# A minibinder for a PadR family transcriptional regulator

The target, a PadR family transcriptional regulator from Bacteroidota (possibly one domain of it): MRRTFLGEFEELVLLTVAILGKNAYAVTVTQELENKTGRLVGFSSVHTTLQRLEEKSYLTSVMGGATAEHGGRRKRFFVVTALGQKH

The starting design, a 72-residue minibinder: MSLEELEKEAREKVKAKDPKAVEEFEKVLKAARKLPRKSVRRFLLLWMISELETKSAKAVVEKAREVVEIMQ

Co-folded model of the target and the binder:
Amino acid sequence: MRRTFLGEFEELVLLTVAILGKNAYAVTVTQELENKTGRLVGFSSVHTTLQRLEEKSYLTSVMGGATAEHGGRRKRFFVVTALGQKH
Amino acid sequence: MSLEELEKEAREKVKAKDPKAVEEFEKVLKAARKLPRKSVRRFLLLWMISELETKSAKAVVEKAREVVEIMQ
């Protein structure tokens, strides 16, 4: 049985990554969260939470760009891990 | 809106777009009610209602099922 080790905000961020699928990075996660909750959550708090979820193994990330179209302007994309679901 | 009102709105939109998707929607909804936080369930329902404006009921319900499985 999963004990909730995530705070409410962490769980909402995790949900947002799950619904964005392959398009989840700090900006899109922040935008989607603010759009659906109607509150300003701030990029900094989302960014910190994404890193915390990755540290806890609920998420993994890769630098974006199957294409290098923007040169050095890559985004860090997050995906939910199967391991995170057991925790 | 209450969770019950959101569930009703989502159900009516699914039914209107594709009555055959209603059975799977009800299974997803039953699973979603097991998620402990109301704010998480509310967010999921608002997302579904928004997606149903432009996407097929089958696609939205299938994605919702996948998301609920991730969150369990």

The site is mostly helical. The target offers a nonpolar patch around Leu12, Leu15, Ala18 and Ile19, with acidic Glu8 and Glu11 on one side and Glu32 and Lys36 on another. The binder meets it with helices 3 and 4 and the loop leading into helix 3. All structures and outcomes here come from computation, not experiment.

Each step makes a few swaps in the working design, the binder that has fared best up to that point.

## The binder's loop and helix 3

With glycine in place of Pro36, methionine in place of Arg37 and asparagine in place of Leu44, is the binder predicted to bind less well than the starting design? Yes, far less well, and no reliable complex emerges. Arg37 normally hydrogen-bonds to the target's Leu6 backbone, lies against its Glu8 and forms a salt bridge with its Glu11. Methionine lacks that polar chemistry, a likely cost, though the other swaps may contribute.

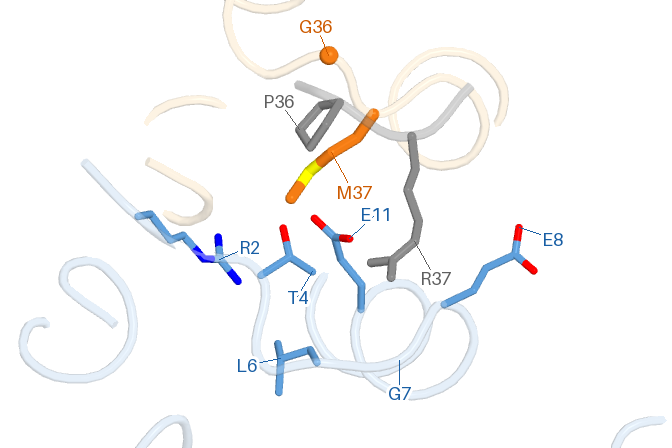
Methionine at 37 and glycine at 36, overlaid on the earlier pose near target Leu6, Glu8 and Glu11, with old side chains gray, new ones orange and target residues blue. These views use one predicted model apiece and draw its polar contacts as dashes; only those that persist from model to model count as bonds in the text.

Up, down or flat: where does predicted binding go with glutamate in place of Arg37 and alanine in place of Val40? Down. The backbone hydrogen bond and salt bridge vanish, and a negative charge now sits beside target Glu8 and Glu11, so repulsion is a plausible cause. Ala40 still touches target Glu11, as valine does.

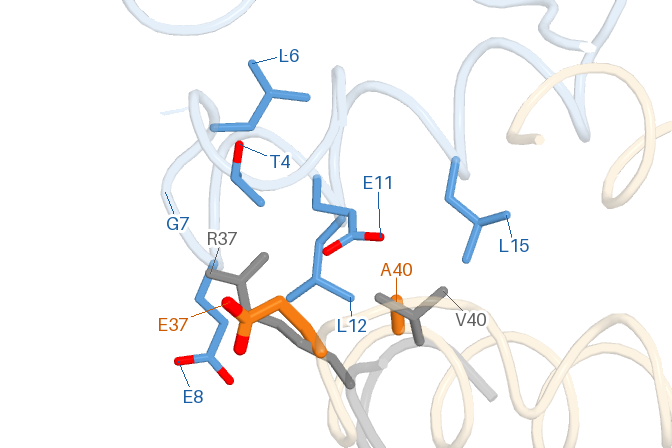
Glutamate at 37 and alanine at 40, with target Glu8, Glu11 and Leu15.

Does modelled affinity rise or fall with asparagine in place of Ser39 and methionine in place of Leu44? It falls sharply. Asn39 keeps serine's hydrogen bond to target Glu8 and adds packing there, while Met44, like leucine, only grazes target Leu15. The contacts do not explain the drop.

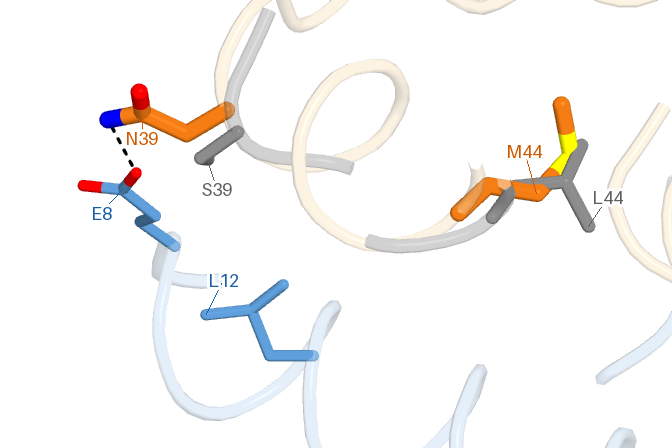
Asparagine at 39 and methionine at 44, with target Glu8 and Leu12.

Does predicted binding improve with glutamate in place of Ser50 and aspartate in place of Glu53? Yes, it improves, and both swaps enter the working design. Serine scarcely reaches target Lys36, but the longer, negative glutamate forms a salt bridge with it, which probably outweighs the like charge of nearby target Glu32. Position 53 makes no lasting contact either way. The binder's Phe43 also trades target Thr37 for Glu32.

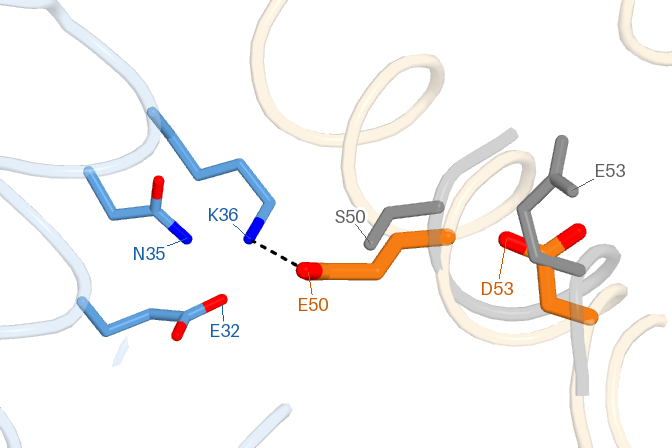
Glutamate at 50 and aspartate at 53, with target Glu32, Asn35 and Lys36.

## Helix 4 and its neighbors

With isoleucine in place of Val67 and leucine in place of Ile70, is the binder expected to bind less well? No, about as well, so the working design stays. Position 67 keeps target Ile19 but loses Ala18, while position 70 keeps target Val80 and adds Gln85. These helix 4 positions seem to tolerate similar nonpolar side chains.

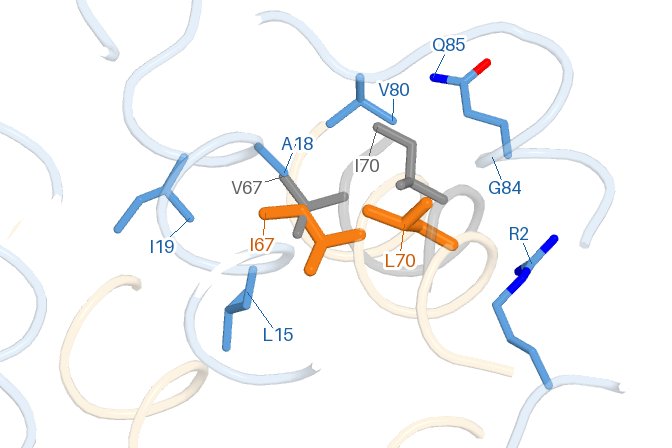
Isoleucine at 67 and leucine at 70, with target Ala18, Ile19, Val80 and Gln85.

Is predicted binding up, down or flat with arginine in place of Ile70 and alanine in place of Met71? Far down, with no dependable placement on the target. In the working design, Ile70 rests on target Val80, and Met71 spans target Glu11, Leu14 and Leu15. Adding a charge and shortening a side chain probably spoil this largely nonpolar contact, though their shares cannot be separated.

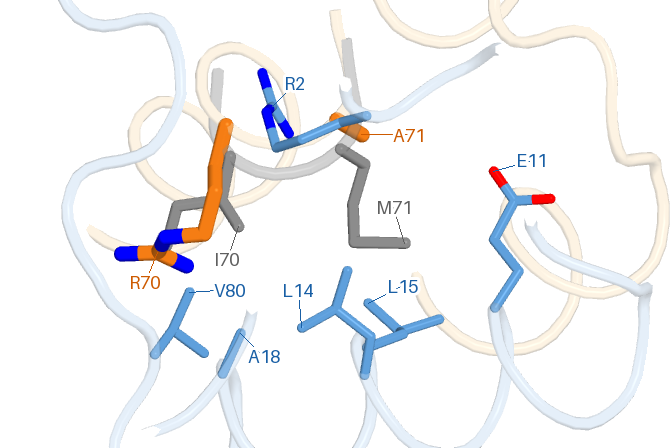
Arginine at 70 and alanine at 71, overlaid on the earlier pose near target Leu14, Leu15 and Val80.

Does the binder gain or lose modelled affinity with leucine in place of Val40 and tyrosine in place of Lys63? It loses a great deal. Leu40 adds target Leu12 to its Glu11 contact, and Tyr63 leaves target Ile19 to pack and hydrogen-bond at Ala18. Meanwhile, the binder's Arg37 loses target Gly7 and its Phe43 loses target Glu32. The larger side chains may shift the fit.

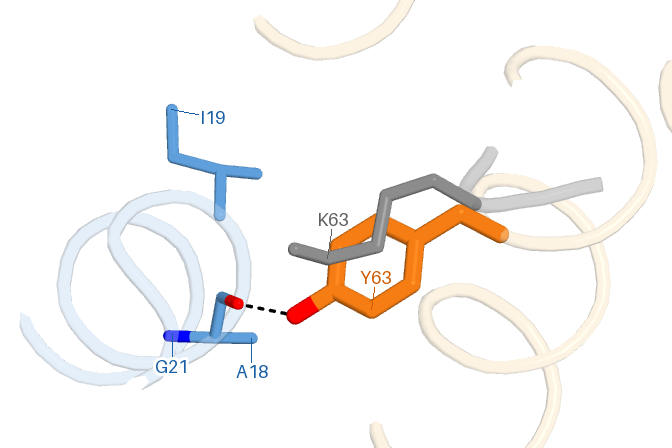
Tyrosine at 63, with target Ala18, Ile19 and Gly21.

## The loop and the face of helix 3

Compared with the working design, does arginine in place of Lys34, together with lysine in place of Arg37, improve predicted binding? No, it declines steeply. Position 34 has no stable target contact before or after. Lys37 keeps the salt bridge to target Glu11 but loses the Leu6 backbone hydrogen bond and the Gly7 contact. This suggests that arginine's broad guanidinium group, with its several hydrogen-bond donors, supplies more than charge.

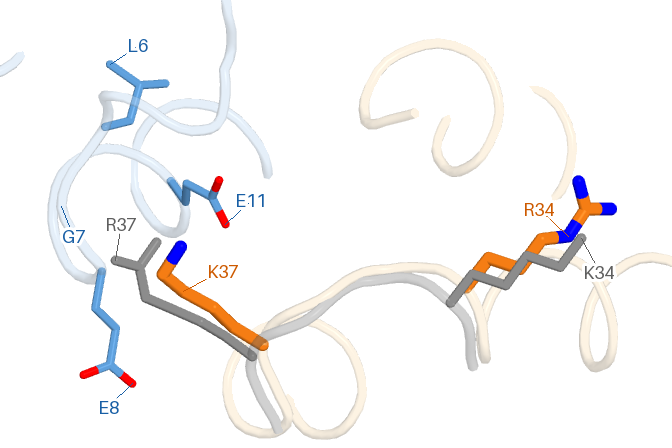
Lysine at 37 and arginine at 34, with target Leu6, Gly7, Glu8 and Glu11.

Is binding predicted to weaken with lysine in place of Pro36, leucine in place of Val40 and proline in place of Lys63? Yes, greatly. Leu40 reaches target Leu12 and Leu15, but position 36 gives up a faint touch on target Arg3, position 63 loses target Ile19, and the binder's Arg37 again leaves target Gly7. Proline lacks a backbone hydrogen-bond donor and may also distort helix 4.

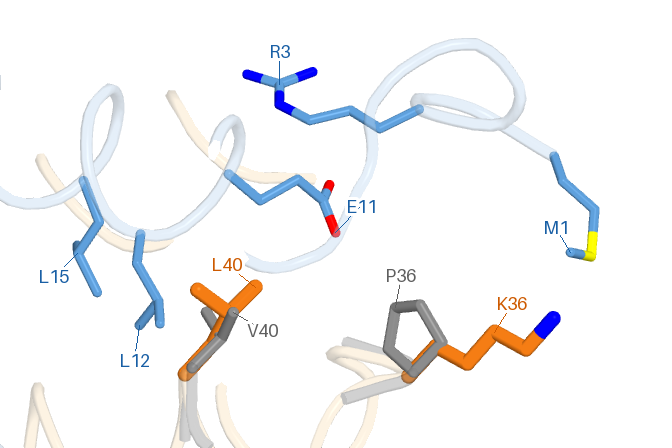
Leucine at 40 and lysine at 36, with target Arg3, Glu11, Leu12 and Leu15.

Up, down or flat: what is the prediction for leucine in place of Val40 and methionine in place of Leu44? Down. Leu40 extends from target Glu11 to Leu12 and Leu15, and Met44 now packs against Leu15, yet the binder's Arg37 once more loses target Gly7. Extra nonpolar contact may not repay a disturbance to the neighboring loop.

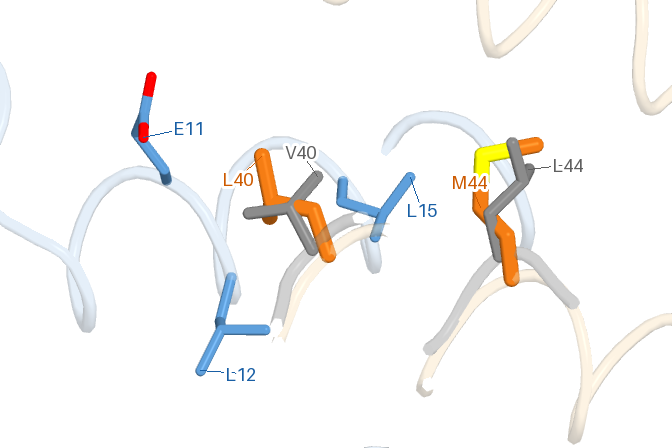
Leucine at 40 and methionine at 44, with target Glu11, Leu12 and Leu15.

Is modelled affinity gained or lost with tyrosine in place of Phe43, threonine in place of Val67 and glutamate in place of Gln72? Much of it is lost. Tyr43 keeps most of phenylalanine's contacts, including target Leu15, Ile19 and Leu33, and hydrogen-bonds to target Thr16. Thr67 only brushes target Ala18 and Ile19, where valine packs, and position 72 stays marginal. Adding hydroxyls to a nonpolar patch may be costly, but neither is tested alone.

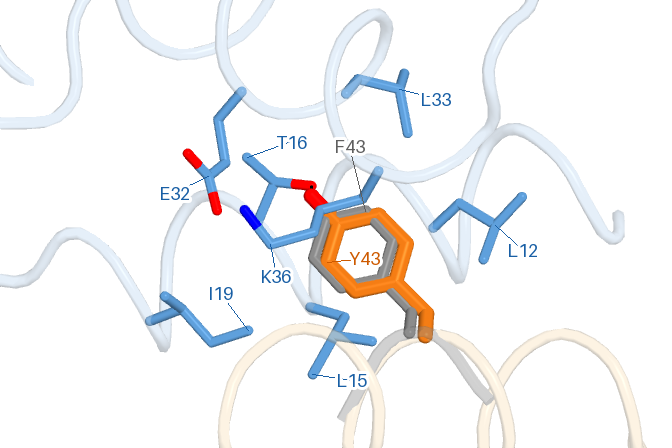
Tyrosine at 43, with target Leu15, Thr16, Ile19 and Leu33.

Does predicted binding improve with isoleucine in place of both Val40 and Leu44, and glutamate in place of Thr54? Yes, it does, and all three join the working design. Ile40 adds target Leu12 and Leu15, Ile44 settles against Leu15, and position 54 stays clear of the target. The binder's Phe43 gives up target Leu12 and Glu32. Leucine and methionine reach the same target residues, but here the binder's Arg37 keeps target Gly7. Isoleucine's shape, branched close to the backbone, may therefore fit better, although no single swap can take the credit.

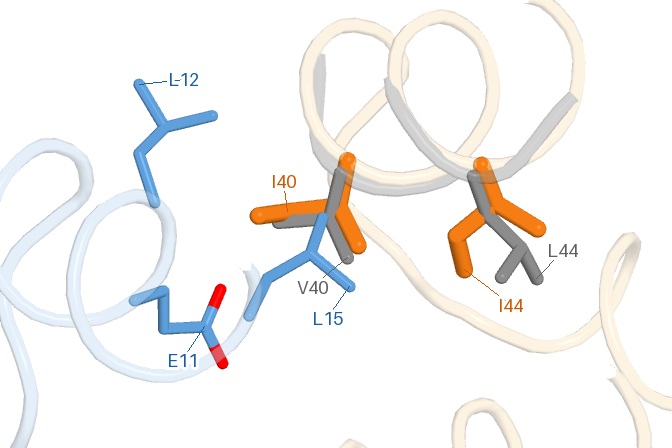
Isoleucines at 40 and 44, with target Glu11, Leu12 and Leu15.

## The rim and the center of the interface

With lysine in place of both Glu4 and Glu69, is the binder predicted to bind less well? No, about equally well, and the working design is unchanged. Neither glutamate holds a target contact, Lys4 makes none, and Lys69 only skims target His87. The binder's Ile70 picks up target Ala18. Both charge reversals probably lie too far out to matter.

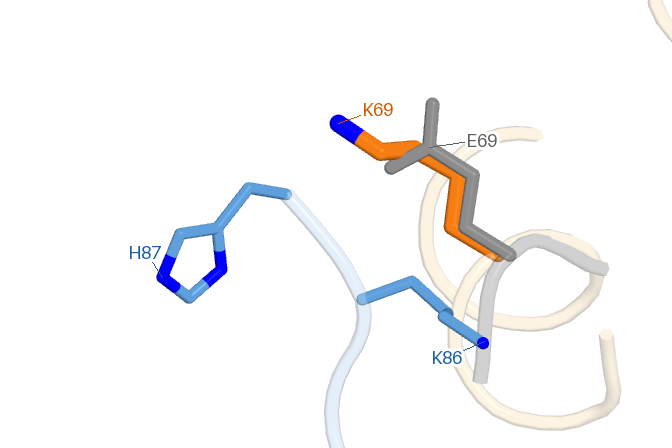
Lysine at 69, with target Lys86 and His87.

Does modelled binding go up, go down or stay flat with tyrosine in place of Leu35, alanine in place of Pro36 and leucine in place of Arg37? It goes far down, and the complex cannot be placed with confidence. Of the original three, only Arg37 steadily touches the target. Leucine can replace neither its hydrogen bond to target Leu6 nor its salt bridge to target Glu11, and the other swaps may reshape the loop.

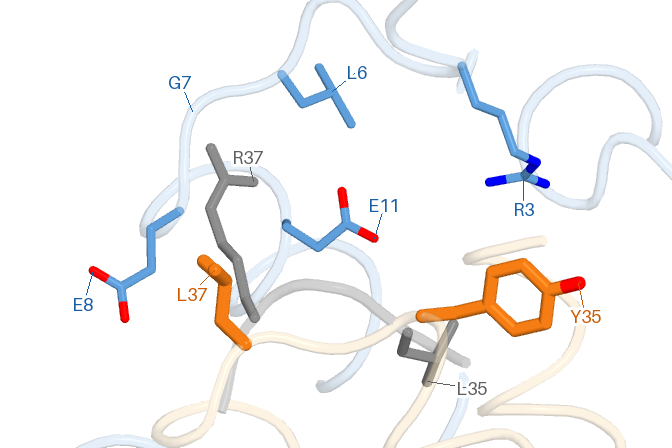
Leucine at 37 and tyrosine at 35, with target Leu6, Glu8 and Glu11.

Does the binder gain or lose predicted affinity with leucine in place of Arg37 and glutamine in place of Phe43? It loses heavily, with no trustworthy bound structure. Besides arginine's polar contacts, it gives up a ring that lies against target Leu15, Thr16, Ile19, Leu33, Lys36 and Thr37. Polar glutamine is probably a poor substitute, but the loss of arginine could suffice to explain the result.

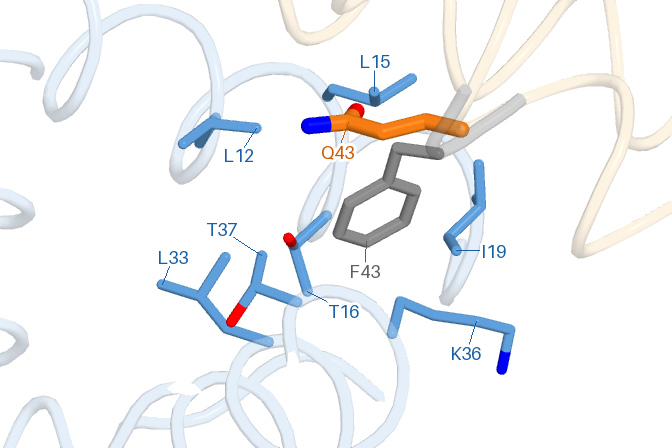
Glutamine at 43, overlaid on the earlier pose near target Leu15, Ile19 and Leu33.

Is predicted binding better with serine in place of Arg37, glutamate in place of Phe43 and methionine in place of Glu50? No, it is far worse, and no convincing complex forms. Serine is short and uncharged, glutamate brings charge to the ring's largely nonpolar seat, and methionine cannot form the salt bridge to target Lys36. Any of these could contribute.

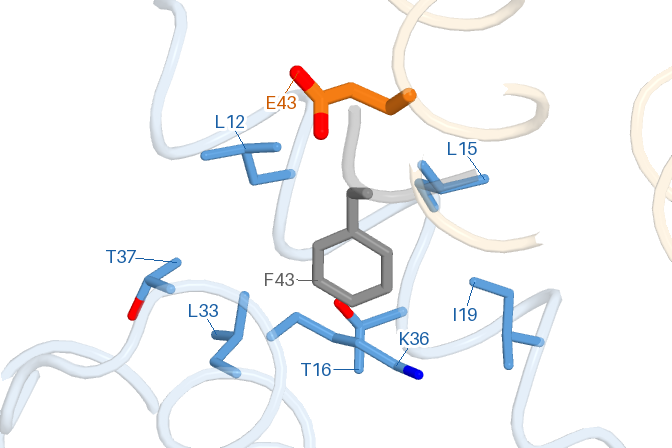
Glutamate at 43, with target Leu15, Ile19, Leu33 and Lys36.

## What this target wants

The best design overall carries Ile40, Ile44, Glu50, Asp53 and Glu54. It has a confidently modelled interface and is predicted to bind far better than the starting design.

Its sequence: MSLEELEKEAREKVKAKDPKAVEEFEKVLKAARKLPRKSIRRFILLWMIEELDEKSAKAVVEKAREVVEIMQ

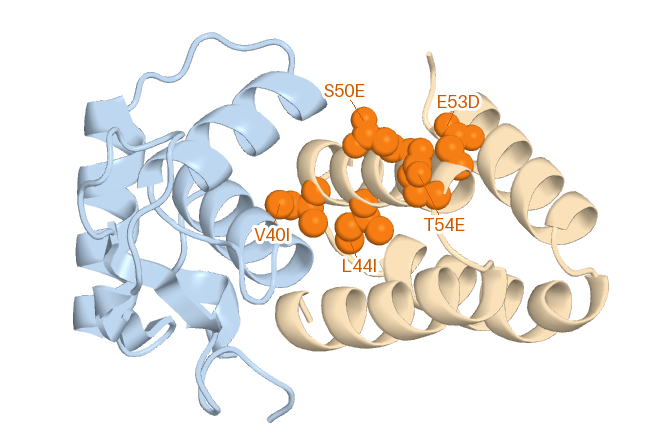
The whole final complex, with the target pale blue, the binder pale orange and side chains that differ from the start as orange spheres.

The predictions favor a nonpolar center with polar contacts on either side. On one side, the binder's Arg37 engages the target's Leu6 backbone and Glu11, while its Ser39 hydrogen-bonds to target Glu8. On the other, its Glu50 pairs with target Lys36. Between them, the favored binder residues are isoleucines at 40 and 44 against target Leu15, and Phe43 and Trp47 against target Ile19. Helix 4 adds Lys63, medium-sized nonpolar side chains at 67 and 70, and Met71 across target Leu14 and Leu15.

The predictions argue against replacing the binder's Arg37, even with lysine. They also disfavor leucine at 40, methionine at 44, tyrosine or proline at 63, and added polarity at 43, 67 or 70, though each is seen only alongside other swaps. Added contacts appear to pay off here when they leave the binder's arginine seated as before.